User: The target is a GHMP kinase C-terminal domain-containing protein from Protostomia.

Target sequence: MGTVGTFLNRPLNGGHNTLRDVASIDELEQAHDKMSPITYRRAHHVITEIQRTQAGAQALENGDYNEFGRLMYESHESLRTYFEVSCAELDQLVDLARSVDGVFGSRMTGAGFGGCTVTLVKKSSVEKCMETIKNNYKGKASFYQFEPSDGARSIDIKKAE

Starting minibinder sequence: SITEIEIPVKSSKEGRELARALANVLAGGRDDVDIRVYEERDENGRIIWVLEFKNLRLIFPSQ

A model of the two together, with the target as the first chain:
Amino acid sequence: MGTVGTFLNRPLNGGHNTLRDVASIDELEQAHDKMSPITYRRAHHVITEIQRTQAGAQALENGDYNEFGRLMYESHESLRTYFEVSCAELDQLVDLARSVDGVFGSRMTGAGFGGCTVTLVKKSSVEKCMETIKNNYKGKASFYQFEPSDGARSIDIKKAE
Amino acid sequence: SITEIEIPVKSSKEGRELARALANVLAGGRDDVDIRVYEERDENGRIIWVLEFKNLRLIFPSQ
């Protein structure tokens, strides 16, 4: 699967003021008693993911791959703890990618069937990232490379079923 | 321009419940907010719930 699975709109004119048009955690807390604890945790993930998607679009517009990568790690942690949809295999893939110099970020992606991660990495570090995963991941992995614009690459890693 | 975010869920029932809960949060008690919650089918025939609000489109693909 190519880059991050969401096609991000680029906000014209920076887009910073539009963040107030999206629900905040305060609005979620006002509705907390109207939802189950499970639904609350899922909604917390979604609201913060909307915010991260907007921040990520800004980071890409600025060419700030380090910030985009940081947001990817935050997204994975939210998927793991608030959405509770990660697993040991996906966590291992993210951790292995994170250990490689030149990787900006990594997170799980997709509907979860088959289990994939997406990793943003410098072109010069792609082979080292793939080698590190091949040598240390306990399962079998398939790699699919896609080139976004400007000299970075996205690697989708599908765990074996 | 549309911002589209995929939120994978374990079932279409979970997708429906979450989409409806989020619509309530986004509406904030207002009745003049244009929020749409509906279902689509993916290429395998599975039900996918969708929430649209302003230029945001949340998609809840199920397993």
């Amino acid at each position: 699967m190519g880059t991050v699975g969401t096609f991000l709109n680029r906000p014209l004119n920076g887009g910073h003021n539009t963040l107030r048009d999206v629900a905040s955690i305060d609005e979620l807390e006002q509705a907390h008693d109207k939802m189950s604890p499970i639904t609350y945790r899922r909604a917390h993930h979604v609201i913060t993911e909307i915010q991260r998607t907007q921040a990520g679009a800004q980071a890409l517009e600025n060419g700030d791959y380090n910030e985009f990568g940081r947001l990817m790690y935050e997204s994975h942690e939210s998927l793991r703890t608030y959405f509770e949809v990660s697993c040991a295999e996906l966590d291992q893939l993210v951790d292995l990618a994170r250990s490689v110099d030149g990787v900006f970020g990594s997170r799980m992606t997709g509907a979860g069937f088959g289990g994939c991660t997406v990793t943003l990495v410098k072109k010069s570090s792609v082979e080292k990232c793939m080698e590190t995963i091949k040598n240390n991941y306990k399962g079998k992995a398939s790699f699919y490379q896609f080139e976004p614009s400007d000299g970075a690459r996205s690697i989708d890693i599908k765990k074996a079923e | 321009s549309i911002t589209e975010i995929e939120i994978p869920v374990k079932s279409s029932k979970e997708g429906r419940e979450l989409a409806r809960a989020l619509a309530n949060v986004l509406a904030g008690g207002r009745d003049d907010v244009d929020i749409r919650v509906y279902e689509e089918r993916d290429e395998n025939g599975r039900i996918i719930w969708v929430l649209e609000f302003k230029n945001l489109r949340l998609i809840f693909p199920s397993q």

All structures and outcomes here are computed predictions, with no binding measured.

What happens when the first step swaps Leu18Arg and Leu58Val into the binder?

Expert: The modelled interface deteriorates sharply, so the starting design remains the parent. Leu18, on the binder's first helix, rests against target Arg42, Ala43 and Phe83, while Leu58, on the fourth strand, meets target Ile50. The variant cannot be placed reliably. A positive charge beside target Arg42 is a plausible problem, but the shorter side chain at 58 may also contribute.

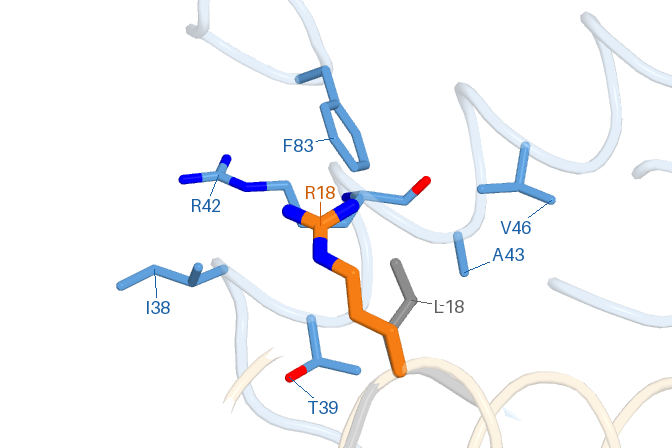
Leu18Arg overlaid on the parent's pose near target Arg42, Ala43 and Phe83, with the old side chain gray, the new one orange and target residues blue. Dashes in these pictures mark polar contacts in a single prediction; the discussion ignores those that don't recur across predictions.

User: What does Leu56Lys do?

Expert: It is predicted to be neutral, and the parent stays. Leu56, on the fourth strand, packs against target Ile50, whereas lysine only grazes target Asp21 and Val22. The binder shifts and its Leu58 also leaves Ile50, suggesting that this strand's packing has some latitude.

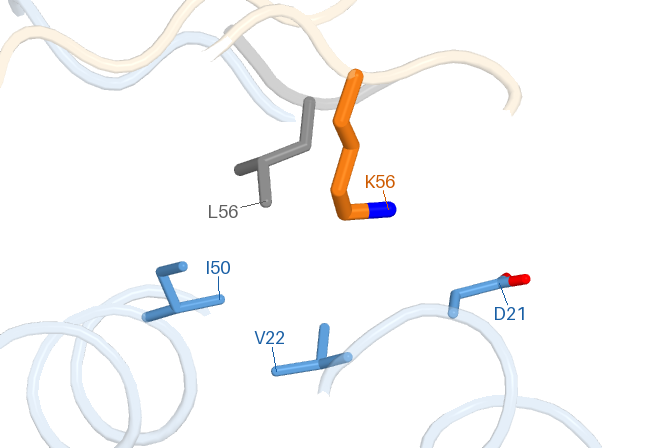
Leu56Lys with target Asp21, Val22 and Ile50.

User: And Glu4Met with Ala21Thr?

Expert: The calculation disfavors the pair, which is dropped. Binder Glu4, on the first strand, has no stable contact, and Ala21, on the helix, just brushes target Thr39. No dependable pose emerges afterward. Threonine's branched side chain may suit the helix less well than alanine, though neither swap is tested alone.

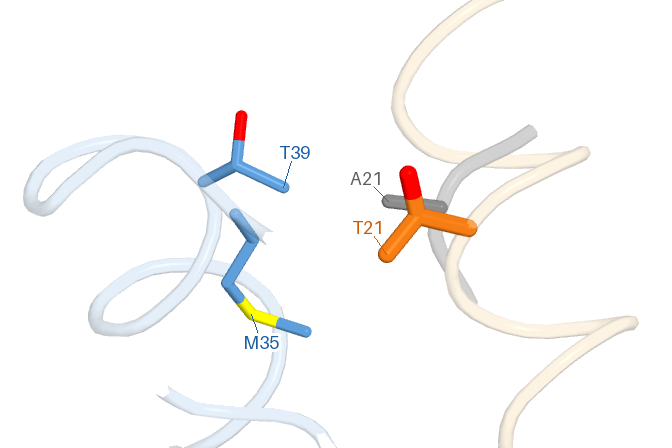
Ala21Thr beside target Met35 and Thr39.

User: How do Thr3Met and Ser62Met fare?

Expert: Predicted affinity increases greatly, and both enter the parent. On the first strand, Thr3 hardly reaches target Thr53, while the longer, flexible methionine lies against target Leu12, Thr53 and Gln54. Binder loop position 62 has no lasting contact either way. The pose moves, and binder Lys54 loses its salt bridge to target Asp21. The added packing could explain the gain, but the swaps are not separated.

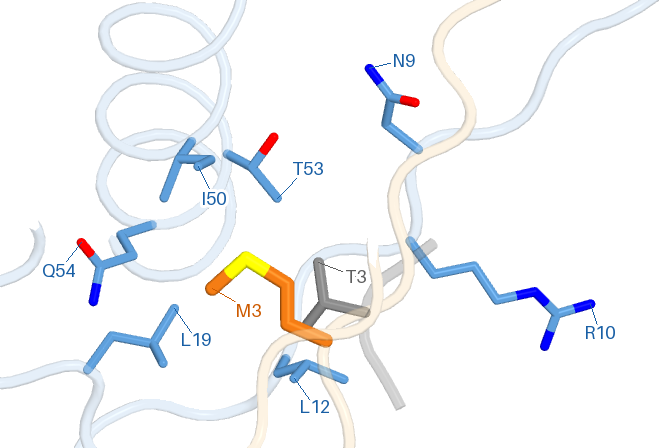
Thr3Met among target Leu12, Thr53 and Gln54.

User: What about Ile5Ser and Val25Leu?

Expert: Together they are predicted to be strongly deleterious and are discarded. Binder Ile5, on the first strand, covers target Ile50 and Thr53, and helix residue Val25 meets target Glu27 and Leu28. The variant's placement is uncertain. Small, polar serine may give up hydrophobic packing, or leucine may crowd the helix's contact.

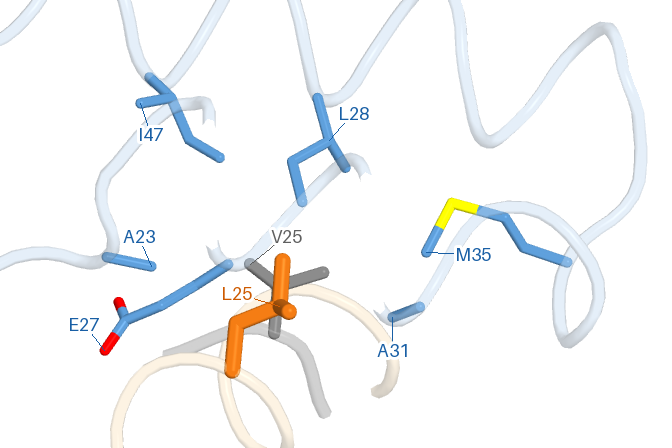
Val25Leu near target Glu27, Leu28 and Ile47.

User: What is the effect of Ile2Trp?

Expert: Predicted affinity decreases, so Ile2 stays. This loop residue has no regular partner, and tryptophan only skims target Asn9. Binder Lys54 gains contact with target Thr18, but binder Ile5 loses target Thr53. The bulky ring may disturb the neighboring strand while burying little of itself.

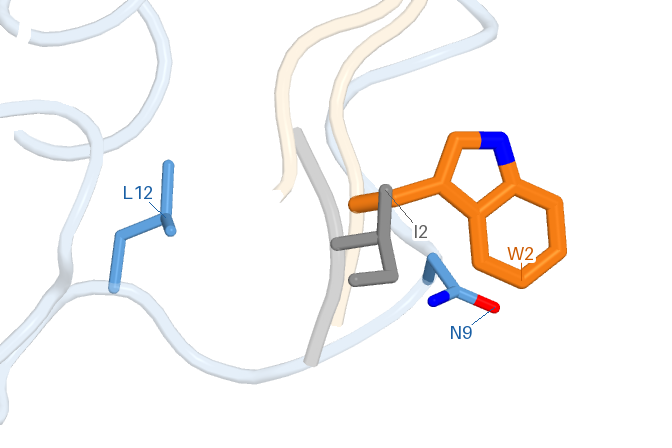
Ile2Trp with target Asn9 and Leu12.

User: And Ile7Phe?

Expert: The modelled interface improves greatly, making this the parent. Ile7, on the first strand, contacts target Val46 and Phe83. Phenylalanine keeps both and adds target His45 and Glu49. The gain belongs to this lone swap, probably because the broad aromatic ring fills the site more completely.

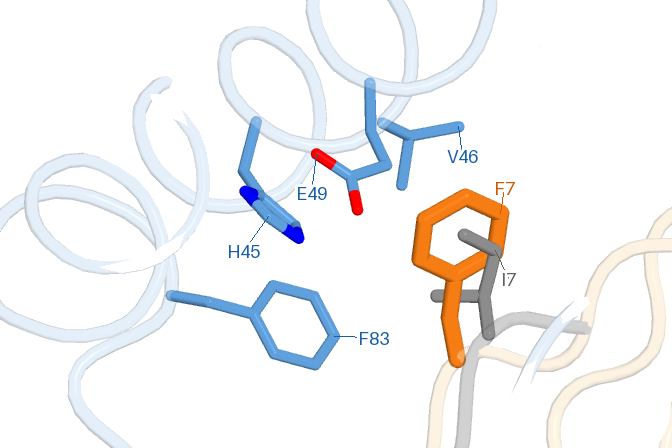
Ile7Phe with target His45, Val46, Glu49 and Phe83.

User: What comes of Ser1Val with Leu18Tyr?

Expert: This step is heavily disfavored by the calculation, and the parent stands. Binder Ser1 has no settled contact, whereas Leu18 sits against target Arg42, Ala43 and Phe83. The variant has no trustworthy pose to inspect. Tyrosine may be too large for the leucine's site, although Val1 cannot be ruled out.

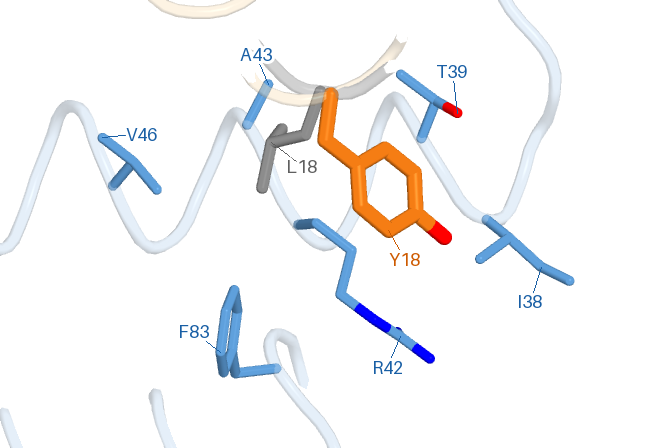
Leu18Tyr superimposed on the parent's pose by target Arg42, Ala43 and Phe83.

User: How about Phe53Val and Lys54Val?

Expert: Predicted affinity decreases steeply, and neither is kept. Binder Phe53, on the third strand, and Lys54, in the following loop, only graze target Asp21, and the variant cannot be positioned with confidence. Such light contacts do not explain the loss; the swaps might instead disturb the binder's own fold.

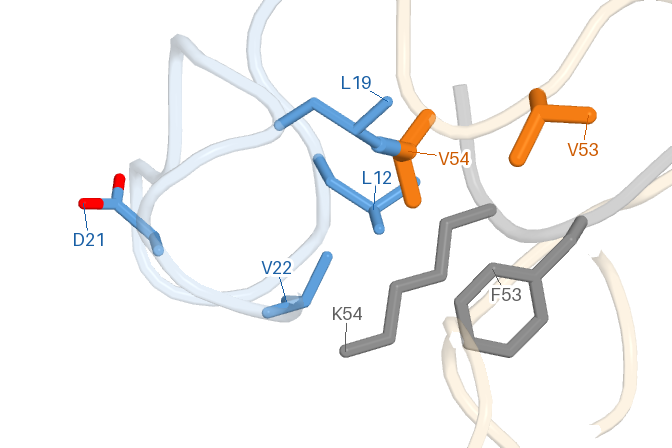
Phe53Val and Lys54Val near target Leu19, Asp21 and Val22.

User: What do Ser1Glu and Glu6Asp do?

Expert: The modelled interface is essentially unchanged, as is the parent. Neither the binder's terminal residue nor position 6 on its first strand engages the target steadily, before or after, which probably explains the tolerance.

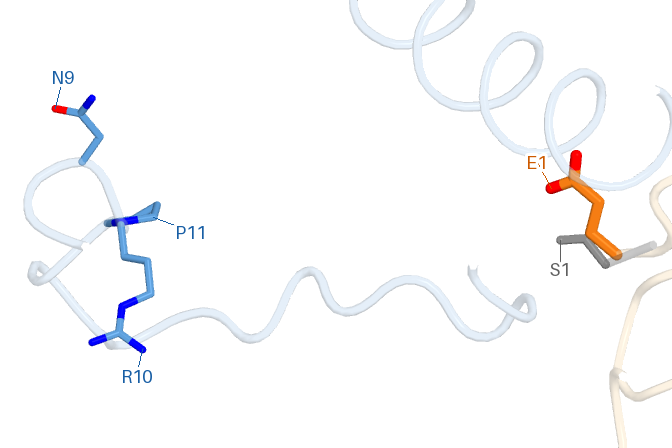
Ser1Glu with target Asn9, Arg10 and Pro11.

User: And Ile2Thr with Gln63Leu?

Expert: They are predicted to be neutral and are not adopted. Binder position 2 stays unengaged, while the terminal residue 63 goes from brushing target Val85 and Ala111 to brushing only Val85. The pose shifts: binder Met3 reaches target Gly15, Pro8 meets target Val4, and Lys10 hydrogen-bonds to the backbone of target Glu84. Meanwhile binder Ile5 leaves target Ile50 and Thr53, and binder Leu56 leaves Ile50. Gains and losses seem to cancel.

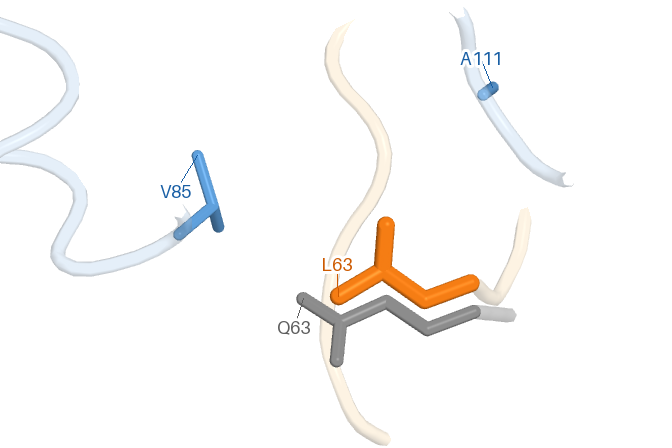
Gln63Leu beside target Val85 and Ala111.

User: What happens with Phe7Leu and Asn55Tyr?

Expert: The modelled interface deteriorates markedly, so the parent is retained. Leu7 holds target Val46 and Phe83 but gives up His45 and Glu49. Binder loop residue 55 trades a faint contact with target Thr18 for packing against Asn17, and binder Ile5 loses target Thr53. Removing the ring is the likelier cause, given the earlier effect of Ile7Phe alone.

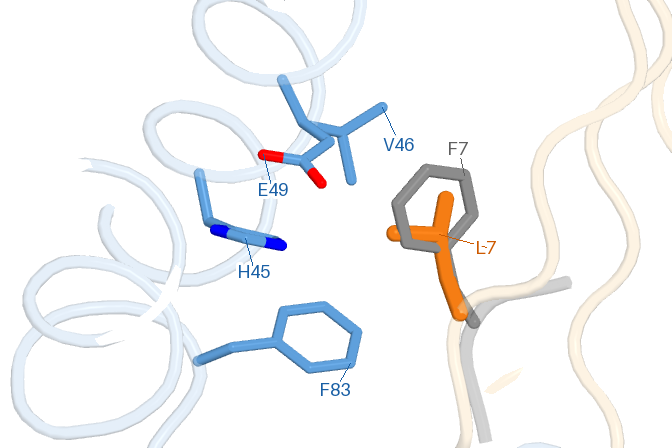
Phe7Leu with target His45, Val46, Glu49 and Phe83.

User: What about Ser1Gly?

Expert: Predicted affinity holds about level, and Ser1 stays. Although the pose moves, neither serine nor glycine makes a persistent target contact, so this terminal side chain appears to matter little.

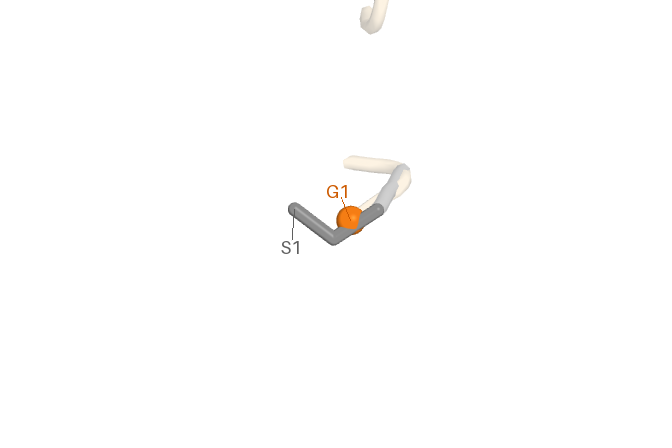
Ser1Gly with the old binder overlaid on the new pose and no target residue close enough to draw.

User: How do Ile5Leu and Leu22Val fare?

Expert: The pair is favored by the calculation and joins the parent. Binder Leu5 keeps target Ile50 but loses Thr53. On the binder's helix, Val22 keeps target Ala43 and Val46 but loses Ile47. Their surroundings gain, however: binder Ala21 now meets target Met35, and binder Val25 and Leu26 reach target Ile47. A smaller residue at 22 may let the helix settle more snugly, though either swap could be responsible.

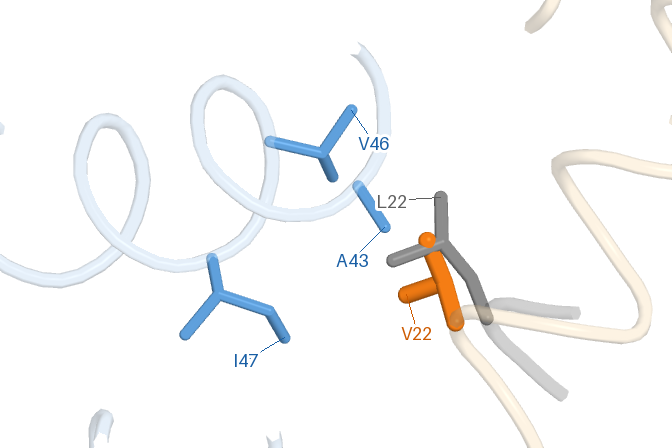
Leu22Val against target Ala43, Val46 and Ile47.

User: And Met3Ser with Glu6Leu?

Expert: The calculation has no real preference, so the parent continues. Met3 by now packs against target Leu19, Thr53 and Gln54, and serine gives these up. Binder position 6 remains unengaged. The pose shifts, with binder Lys54 gaining packing against target Asp21. Methionine thus looks dispensable in this setting, despite the large gain in the step that introduced it.

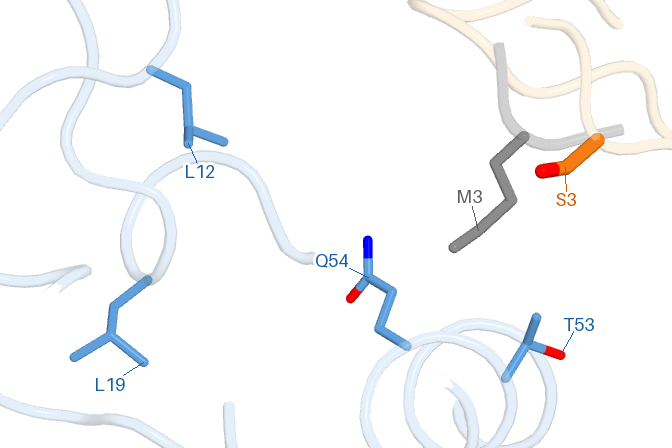
Met3Ser near target Leu19, Thr53 and Gln54.

User: What do Leu18Phe and Asn55Arg do?

Expert: They are predicted to be severely deleterious and are left behind. In a shifted pose, Phe18 contacts target Thr39 and Arg42, losing the leucine's hold on Ala43 and Phe83. Binder Asn55 rests on target Leu19, whereas arginine scarcely reaches target Leu12. Every replacement tried at 18 accompanies a large loss, suggesting a site sized for leucine, although each comes with another swap.

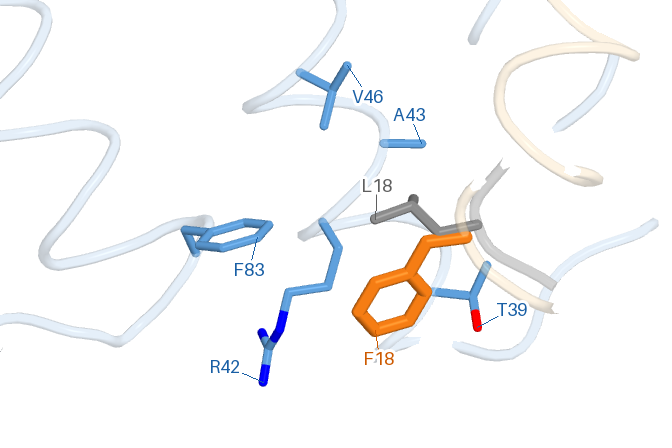
Leu18Phe among target Thr39, Arg42, Ala43 and Phe83.

User: What about Gly28Asn with Asn55Tyr?

Expert: Predicted affinity hardly changes, and neither loop swap is carried forward. Gly28 only skims target Glu27, while asparagine packs against it and forms a hydrogen bond. Tyr55 exchanges packing on target Leu19 for a hydrogen bond to target Gln54. Such bonds may do little more than replace those made with water.

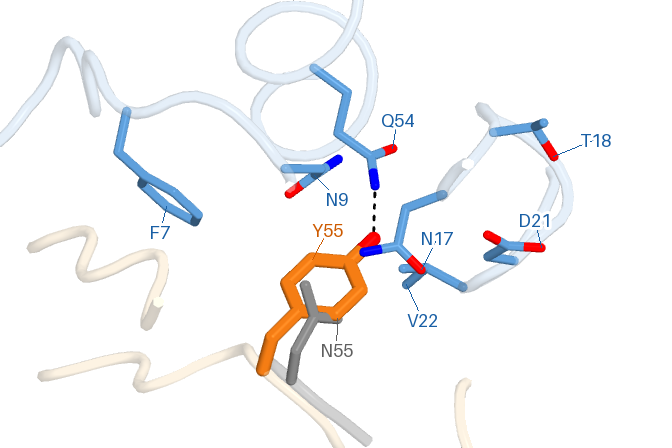
Asn55Tyr near target Asn17, Thr18 and Gln54.

User: And Leu26Tyr?

Expert: The modelled interface neither improves nor deteriorates appreciably, so Leu26 remains. This helix residue touches target Ile47, while tyrosine lies against target Val22, Ala23 and Ile50 in an altered pose. There seems to be room for a ring, but one patch of packing simply replaces another.

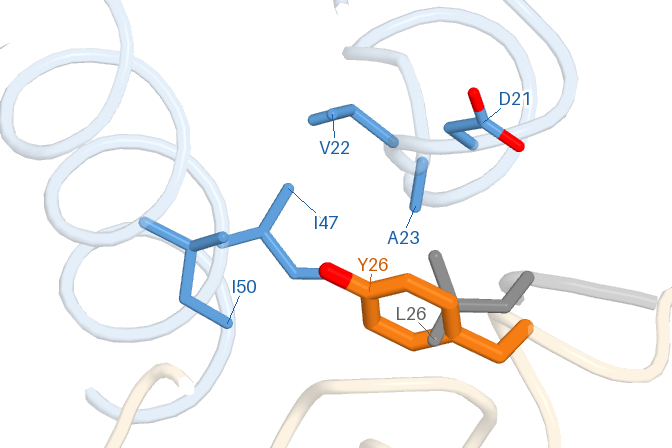
Leu26Tyr with target Val22, Ala23, Ile47 and Ile50.

User: What does Arg57Lys do?

Expert: It is predicted to be neutral, and the parent keeps arginine. Neither side chain at this fourth-strand position holds on to the target, and the positive charge is preserved.

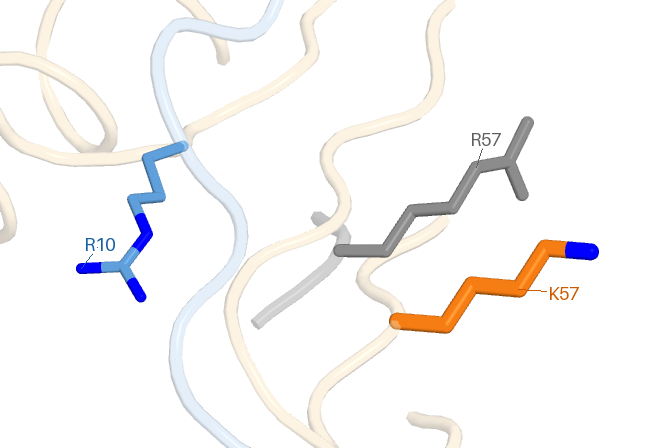
Arg57Lys with target Arg10.

User: Which design is best overall, and what does this target want from a binder?

Expert: The best carries Thr3Met, Ile5Leu, Ile7Phe, Leu22Val and Ser62Met. It is strongly favored over the start, and its interface is modelled with confidence.

Final sequence: SIMELEFPVKSSKEGRELARAVANVLAGGRDDVDIRVYEERDENGRIIWVLEFKNLRLIFPMQ

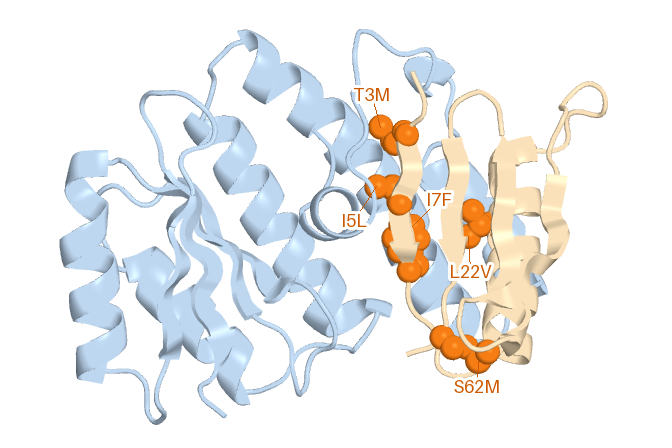
The whole final complex, with the target pale blue, the binder pale orange and side chains that differ from the start as orange spheres.

The predictions favor a closely fitted hydrophobic face built from the binder's first strand and first helix. The clearest preference is phenylalanine at 7, against target His45, Val46, Glu49 and Phe83. Leucine appears to suit 18, against target Arg42, Ala43 and Phe83, with binder Glu14 forming a salt bridge to that arginine.

Around them, the favored design uses modest aliphatic side chains: Leu5, Leu56 and Leu58 on target Ile50, Ala21 on target Met35, Val22 on target Ala43 and Val46, and Val25 and Leu26 on target Ile47. Binder Lys54 pairs with target Asp21, and binder Met3 adds packing that seems replaceable.

The predictions argue against tryptophan at binder position 2. Less certainly, because the evidence comes from paired swaps, they also disfavor losing the ring at 7, charge or extra bulk at 18, serine at 5 with leucine at 25, methionine at 4 with threonine at 21, and valines at 53 and 54. Extra loop hydrogen bonds and the swaps tried at 1, 6 and 57 bring no predicted benefit.